Shaping a minibinder for an HNH nuclease domain

The binder covers a surface of loops, helices and a short stretch of strand, where hydrophobic side chains lie among charged and polar ones. This surface belongs to an HNH nuclease domain-containing protein from Roseobacteraceae, and the sequence shown may be just one domain of it.

Target: MSVSEAKIKRFIGWAEGQGGESVPLTNEYEIARIKHKGGTFVLYVNKKGGLSFSDSAARRAWAAFLEGKAWPMNVRHKRSKTEAKVARLRERDGDACFFCGDPFSLQNPPTLEHLLSIVHGGSNVIANLALACEPCNQEVGSMDVADKIKFRDQKRRSHDQLDRTA

Starting binder: MIEKVEKALEEHNKQKRPLEPLGEFLDKTKEIAREMTIEEIREVIEKYEGKIYEEDGYYMFFVYALKTVLKEKQ

Predicted complex (target, then binder):
């Protein structure tokens, strides 16, 4: 696990101080479940022992905790522009990583990917955006768009090889 | 040659899932562009450069592919 039980306990105490309510966990993958004005968010441990978040509220609350900043839980926080873009891209492209094709889930959440990177003249228009899993997003970095397409083709061929041998 | 490359753009813009064949679109655009003169490539770039920020259509990738070939020819 990449985060200690002591740190999670401190997060829960901090969240209660922000006006949140710690509520009972519902399964073995949950490590904190916090009720706030806008709903209930959850922190999970994923299969690789890493921390993951139910939504942007969870992620922003955790970030605020780490920075020693307030994140008041007695007020409703707006849905982020990132969440809105992800929803639009799910509708356009489906709910799978553009590169490897793995479906998104709580353990494999989507990230926004610029196909033509900013350094190569890309922009934030929806036509230039795709959904990618975190590992693929990190691996491609700022590759040129042609190289990202080659990476996708190679990744999907490797996926097919593993599936056949499994 | 200009009409051929513009037809490739038009056909790609009709795709229901345009990101899936993006590699094919880029390759086809570059292939056609390699048969074009430098002046023809510049003419097409100028025509579509103002559209690269549009949310509809795939003009950014089209212009990018043309600029890549133009750089190769220079």
């Amino acid at each position: 696990m990449s985060v200690s039980e002591a740190k999670i306990k401190r997060f829960i105490g901090w969240a209660e101080g922000q006006g949140g309510e710690s509520v009972p966990l519902t399964n073995e993958y949950e490590i904190a479940r916090i009720k706030h004005k806008g709903g209930t968010f959850v922190l999970y441990v994923n299969k690789k022992g890493g921390l993951s978040f139910s939504d942007s509220a969870a992620r922003r609350a955790w970030a605020a905790f780490l920075e020693g900043k307030a994140w008041p839980m007695n007020v409703r926080h707006k849905r982020s522009k990132t969440e809105a873009k992800v929803a639009r891209l799910r509708e356009r492209d489906g709910d799978a990583c553009f590169f490897c094709g793995d479906p998104f889930s709580l353990q494999n959440p989507p990230t926004l990917e610029h196909l033509l990177s900013i350094v190569h003249g890309g922009s934030n228009v929806i036509a230039n955006l795709a959904l990618a899993c975190e590992p693929c997003n990190q691996e491609v970095g700022s590759m040129d768009v042609a190289d990202k397409i080659k990476f996708r083709d190679q990744k999907r061929r490797s996926h097919d090889q593993l599936d056949r041998t499994a | 040659m200009i009409e051929k490359v513009e037809k490739a753009l038009e056909e790609h813009n009709k795709q229901k899932r345009p990101l899936e064949p993006l590699g094919e679109f880029l390759d086809k655009t570059k292939e056609i562009a390699r048969e074009m003169t430098i002046e023809e490539i510049r003419e097409v770039i100028e025509k579509y450069e103002g559209k690269i920020y549009e949310e509809d259509g795939y003009y950014m990738f089209f212009v990018y592919a043309l600029k890549t070939v133009l750089k190769e020819k220079q």

All structures and binding outcomes here are computed, not measured. Each trial makes one or more swaps in the parent, the best design so far. The binder has 74 residues, and every residue named with a higher number belongs to the target.

1. Does D56E with Y58F help or hurt? Prediction: It helps, and both swaps carry forward. Loop position 56 has no lasting target contact before or after, while the ring at 58 rests against target A127 with or without its hydroxyl. Binder L19 gains contact with target D93, whose backbone loses a hydrogen bond from R17. A less polar ring may suit the alanine, but neither swap is tested alone.

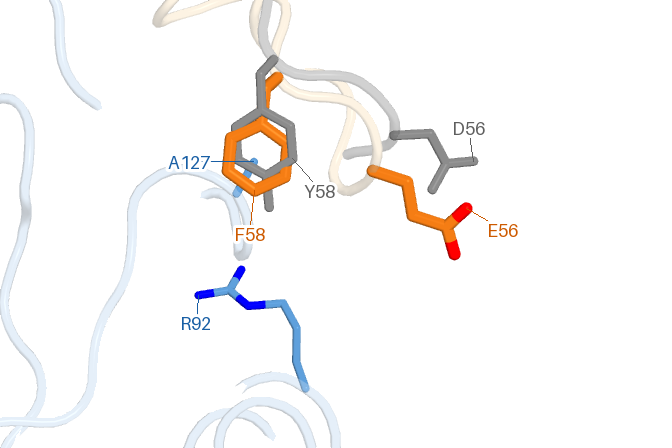
Y58F and D56E near target R92 and A127, with old side chains gray, new ones orange and target residues blue. The close-ups each come from a single predicted structure, whose polar contacts are dashed; the discussion ignores those that don't recur across predictions.

2. Consider L19M with F61G. Does the pair raise, lower or preserve binding? Prediction: It lowers binding sharply. In the parent, loop residue L19 nestles among target R92, D93, F98, L115 and A130, while F61 in helix 4 meets L115, N128 and V145. The variant cannot be placed reliably on the target. Glycine removes a whole hydrophobic side chain and may loosen the helix, though methionine could also contribute.

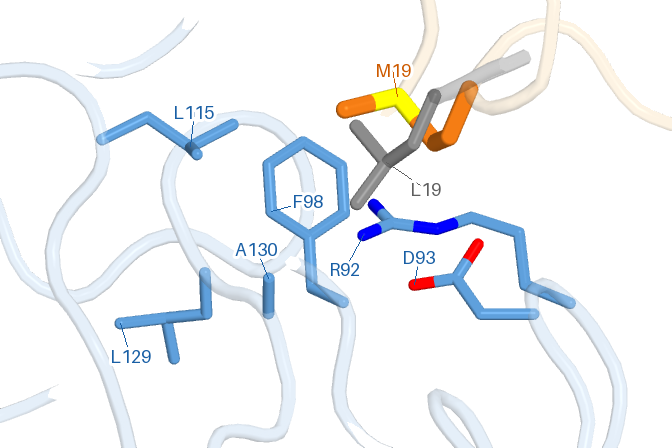
L19M amid target R92, D93, F98, L115 and A130.

3. If the binder carried K16D and L19I, would binding get stronger? Prediction: No, it would weaken. Loop position 16 loses a glancing contact with target R92. Isoleucine at 19 keeps F98 and L115 but gives up R92, D93, A130 and the backbone hydrogen bond to R152. Branching closer to the backbone may fit this site less well, although K16D could share the blame.

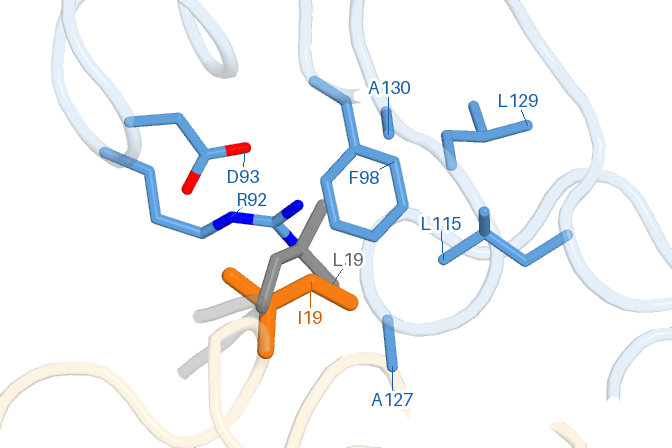
L19I with target R92, D93, F98, L115 and A130.

4. Could E20T give the binder a tighter hold? Prediction: No, a far looser one. At the start of helix 2, E20 forms a salt bridge with target R156 and hydrogen-bonds through its backbone to R152. With threonine, the binder sits differently and this residue only grazes R92. A short, branched side chain may disturb the local backbone.

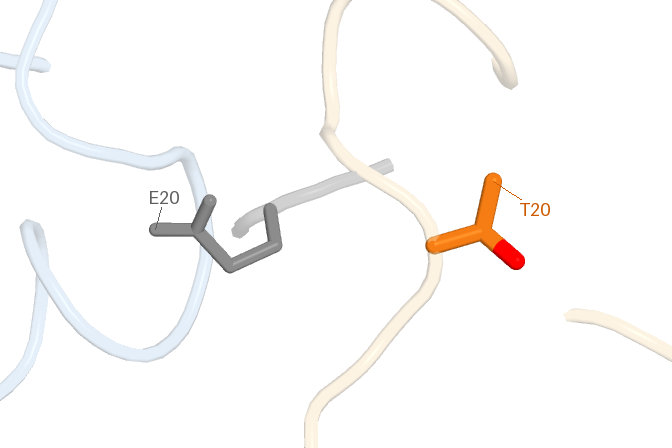
E20T, with the parent overlaid on the variant and no target residue near enough to draw.

5. Do R17K, L22M and G23I help or hurt? Prediction: They hurt badly. Loop residue R17 hydrogen-bonds to the backbone of target E91 and R92, whereas lysine merely brushes R92. In helix 2, M22 loses target I149 as I23 settles against it, and the links from 19 and 20 to R152 and R156 disappear. Lysine may be a poor substitute for arginine's broad hydrogen-bonding group, but the effects cannot be separated.

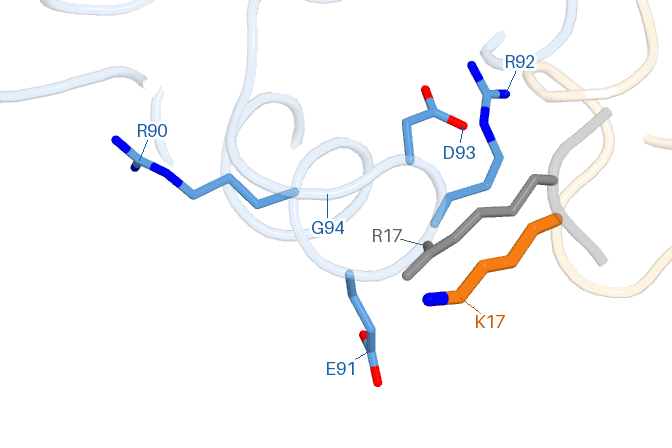
R17K beside the target stretch from R90 to G94.

6. Consider K71E. Does it raise, lower or preserve binding? Prediction: It raises binding, and this becomes the parent. Neither residue at this helix 4 position holds on to the target, so direct contacts do not explain the gain. Elsewhere, binder E55 gains packing and a backbone-to-backbone hydrogen bond with target I126, and F61 reaches L116. The charge reversal presumably acts indirectly.

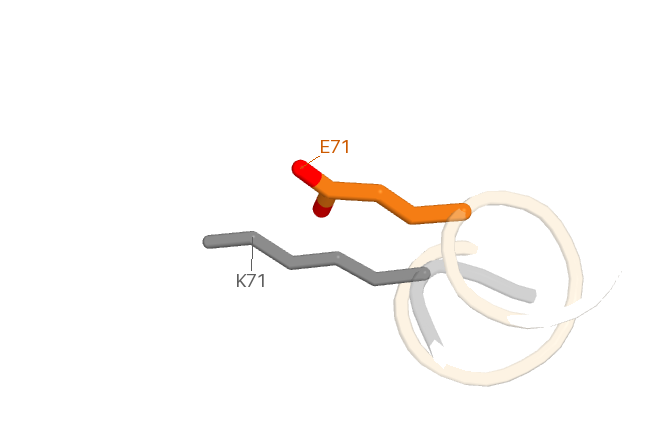
K71E, with no target residue close enough to show.

7. If the binder carried E20R, Y53D and E55Y, would binding get stronger? Prediction: No, it would weaken greatly. The binder docks differently. Position 20 loses its salt bridges to target R152 and R156, which an arginine would plausibly repel. In the loop, D53 loses tyrosine's contact with target S123, and Y55 keeps V125 but lacks the hydrogen bonds to I126 and A127. Any of these could matter.

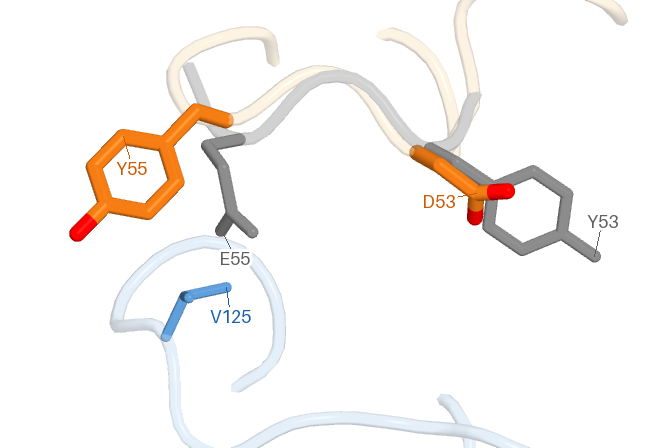
E55Y and Y53D near target V125, with the parent overlaid on the variant.

8. Could L22A tighten the hold? Prediction: No, it loosens it greatly. L22 in helix 2 leans on target I149, while alanine makes no lasting contact. Binder L19, E55 and F58 also lose interactions, suggesting that this leucine's hydrophobic bulk helps seat the wider interface.

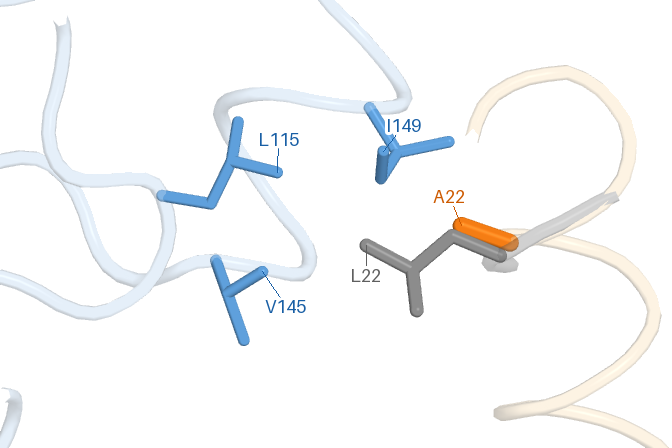
L22A facing target L115, V145 and I149.

9. Do G23Q, I52L and F58Y help or hurt? Prediction: They hurt considerably. Q23 reaches target I149, position 52 in helix 3 loses a faint touch on V125, and Y58 keeps A127 while adding a hydrogen bond to R92. Meanwhile, binder L19 loses D93 and E55 loses its backbone pairing with I126. The new contacts may come at the expense of fit elsewhere, with no single swap clearly responsible.

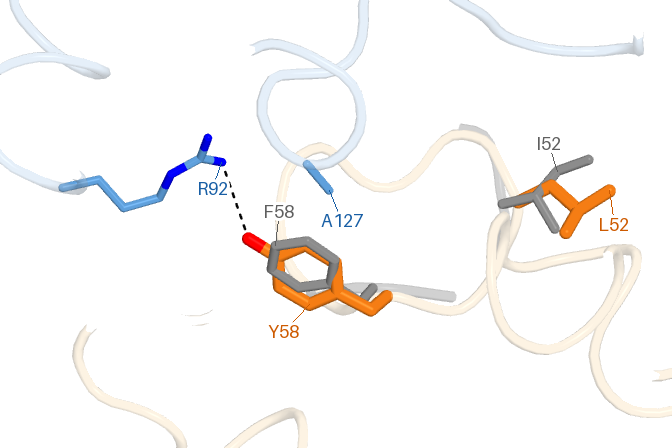
F58Y and I52L with target R92 and A127.

10. Consider E20Q, F61I and Y64H. Do they raise, lower or preserve binding? Prediction: They raise it, and all three carry forward. Q20 keeps the backbone hydrogen bond to target R152 without the salt bridges. In helix 4, I61 touches only L115, where phenylalanine also met L116, N128 and V145. H64 keeps L116 and trades V145 for a hydrogen bond to D144. Binder L22 now reaches L115, so the smaller side chains may let the helices settle differently.

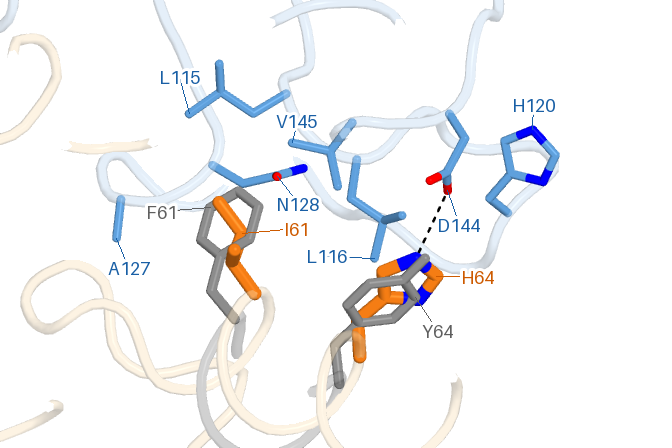
F61I and Y64H among target L115, L116, N128, D144 and V145.

11. If the binder carried L22M, E54L and I61L, would binding get stronger? Prediction: No, it would be much weaker. The binder takes another position, with residue 22 leaving target I149 for R92, D93 and F98, and residue 61 moving from L115 to I149. Loop position 54 loses its slight contact with V125. Hydrophobic shape may matter at 22 and 61, but the swaps are not separated.

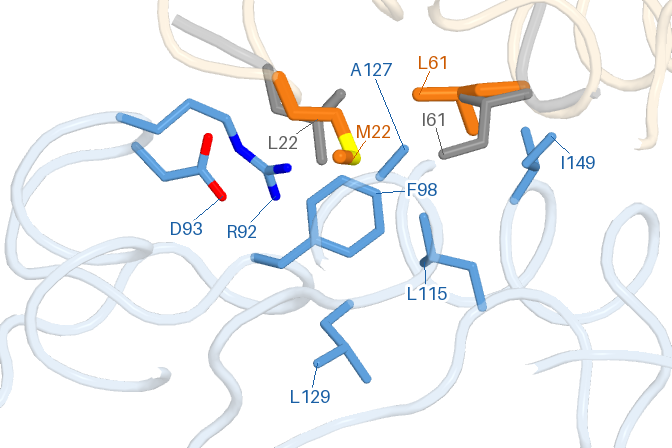
L22M and I61L near target R92, F98, L115 and I149, with the parent overlaid on the variant.

12. Could N13Q with H64Y give a tighter hold? Prediction: No, a much looser one. Position 13 in helix 1 has no regular target contact either way. The binder docks differently, with Y64 against target V145 and A146 instead of histidine's partners, L116 and D144. Earlier parents accommodate tyrosine here, so its size alone is an unconvincing explanation.

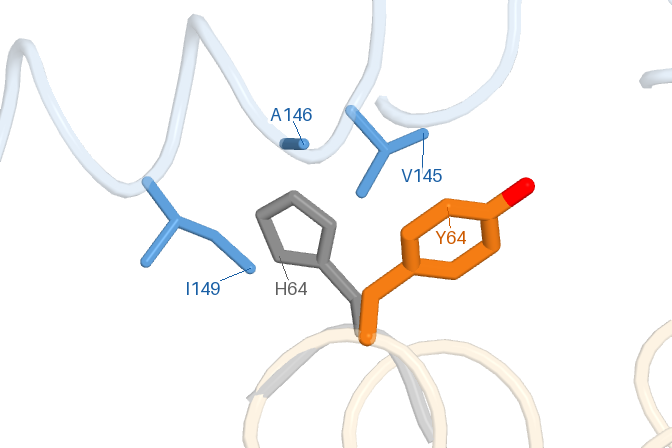
H64Y near target V145, A146 and I149, with the parent overlaid on the variant.

13. Does E55L help or hurt? Prediction: It hurts severely. E55 pairs its backbone with that of target I126 and A127, and its side chain also hydrogen-bonds to the I126 backbone. Leucine keeps only the contact with V125, and the binder sits differently. The carboxylate probably helps align the two loops, a job that a hydrocarbon side chain cannot do.

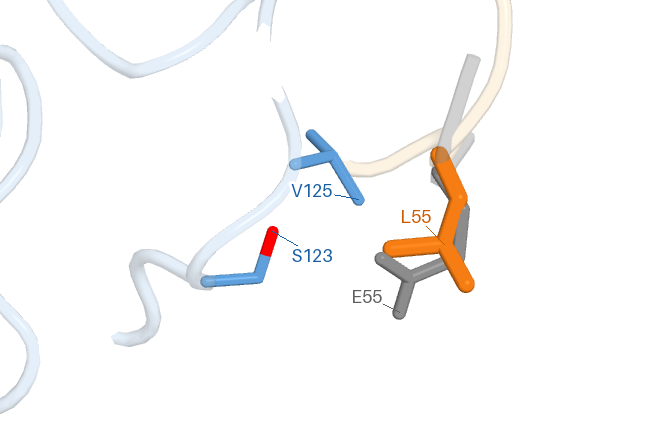
E55L beside target S123 and V125, with the parent overlaid on the variant.

14. Consider Q20E, K30E and H64Y. Do they raise, lower or preserve binding? Prediction: They roughly preserve it, and the parent stays. E20 regains the salt bridge to target R156, and Y64 adds V145 while keeping L116 and D144. Position 30 in helix 2 loses a marginal contact with A146. The added interactions bring no evident net benefit.

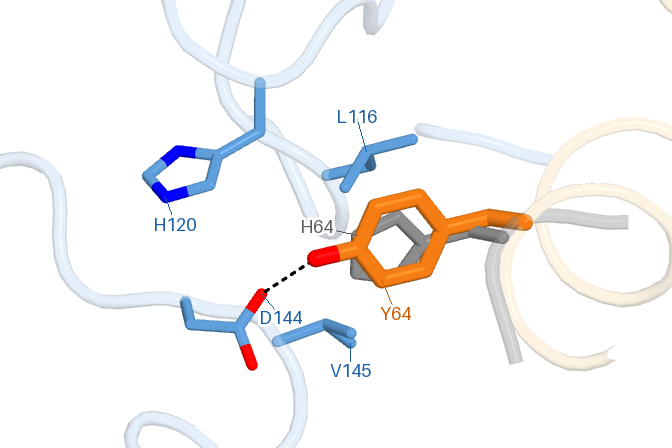
H64Y with target L116, H120, D144 and V145.

15. If the binder carried R17E, Y53V and I61Y, would binding get stronger? Prediction: No, it would weaken sharply. In a changed docking arrangement, E17 loses the hydrogen bonds to target E91 and R92, V53 loses S123, and Y61 still meets L115. Glutamate cannot donate hydrogen bonds to backbone carbonyls as arginine does, which may explain part of the loss.

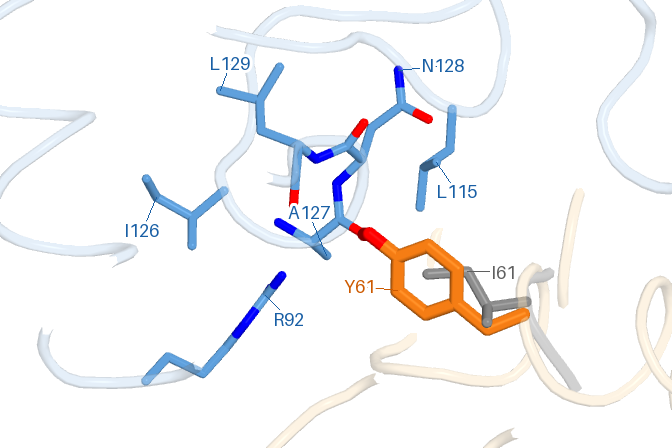
I61Y near target R92, L115 and N128, with the parent overlaid on the variant.

16. Could E56P tighten the hold? Prediction: No, it becomes far looser. In this parent, loop residue E56 forms a salt bridge with target R88. Proline removes it, the binder shifts, and R17 lets go of E91 and R92 despite new hydrophobic contacts elsewhere. Both the lost charge and proline's constrained backbone are plausible causes.

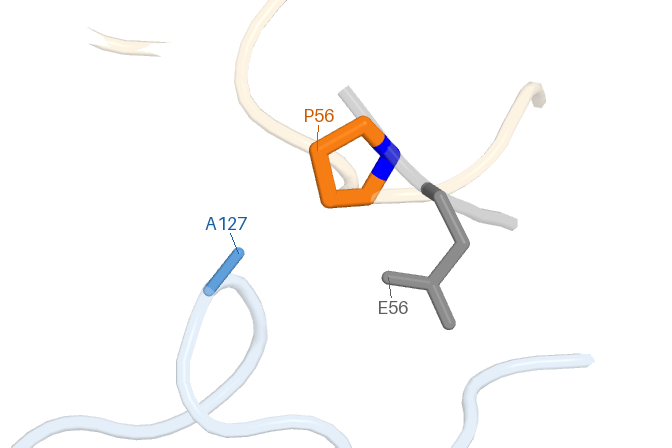
E56P near target A127, with the parent overlaid on the variant.

17. Does Q20E with P21Y help or hurt? Prediction: Neither, so the parent stays. Position 20 goes from a backbone hydrogen bond with target R152 to a light touch, while its helix 2 neighbor, position 21, has no lasting contact in either form. Binder E56 gains contact with I126, perhaps offsetting the loss.

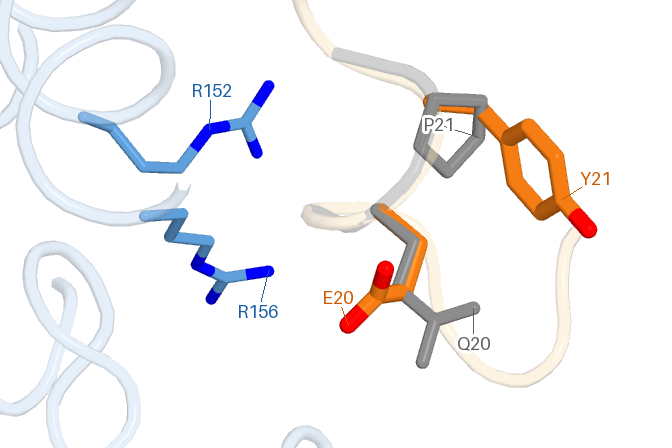
Q20E and P21Y beside target R152 and R156.

18. Consider Q20E with H64Y. Does the pair raise, lower or preserve binding? Prediction: It roughly preserves it, and the parent is kept. E20 adds the salt bridge to target R156, and Y64 adds contact with V145. This variant undoes trial 10 except for F61I, which suggests that the isoleucine accounts for most of that trial's predicted gain.

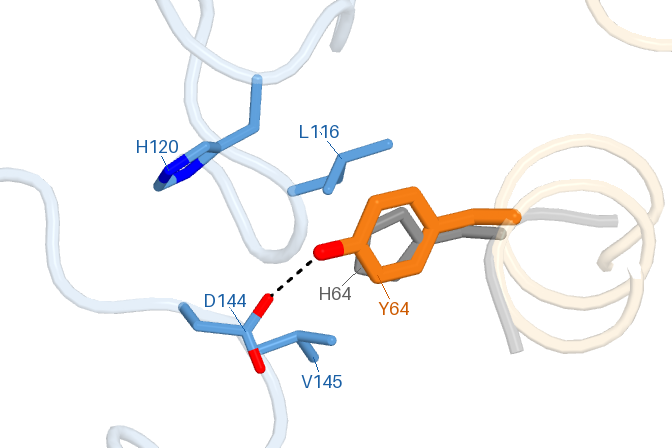
H64Y alongside target L116, H120, D144 and V145.

The best design overall comes from trial 10 and carries E20Q, D56E, Y58F, F61I, Y64H and K71E. It is predicted to bind far better than the starting binder, with a confidently modelled interface.

Final binder: MIEKVEKALEEHNKQKRPLQPLGEFLDKTKEIAREMTIEEIREVIEKYEGKIYEEEGFYMIFVHALKTVLEEKQ

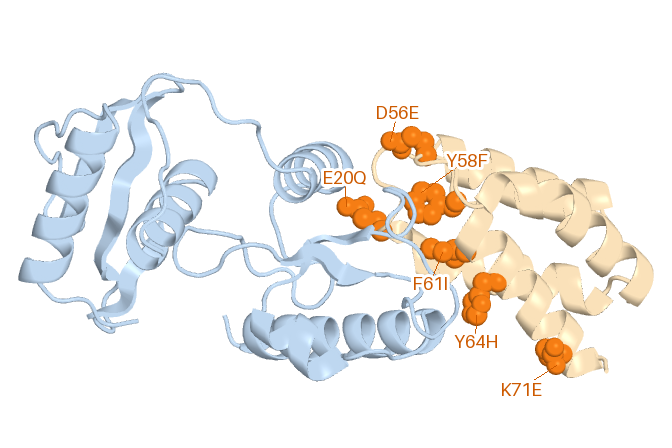
The final complex, with the target pale blue, the binder pale orange and side chains that differ from the start as orange spheres.

For this target, the predictions favor well-fitted aliphatic side chains over the hydrophobic patch around F98, L115 and I149: leucine at binder positions 19 and 22, and isoleucine at 61. Binder L26 on target V145, Y53 on S123, F58 on A127 and M60 around L116 and N128 extend the interface, although none is tested alone.

Around that patch, they favor polar partners: arginine at 17 for the backbone of target E91 and R92, glutamate at 55 for the I126 loop, and glutamate at 56 for R88. Glutamine at 20 with histidine at 64 does about as well as glutamate with tyrosine. Away from the interface, glutamate is preferred to lysine at 71.

The clearest swaps to avoid are threonine at 20, alanine at 22, leucine at 55 and proline at 56, each of which sharply lowers predicted binding by itself. Designs that replace R17, L19 or Y53 also fare poorly, though always with other swaps present. Overall, the predictions favor keeping the binder seated across this surface over simply adding contacts.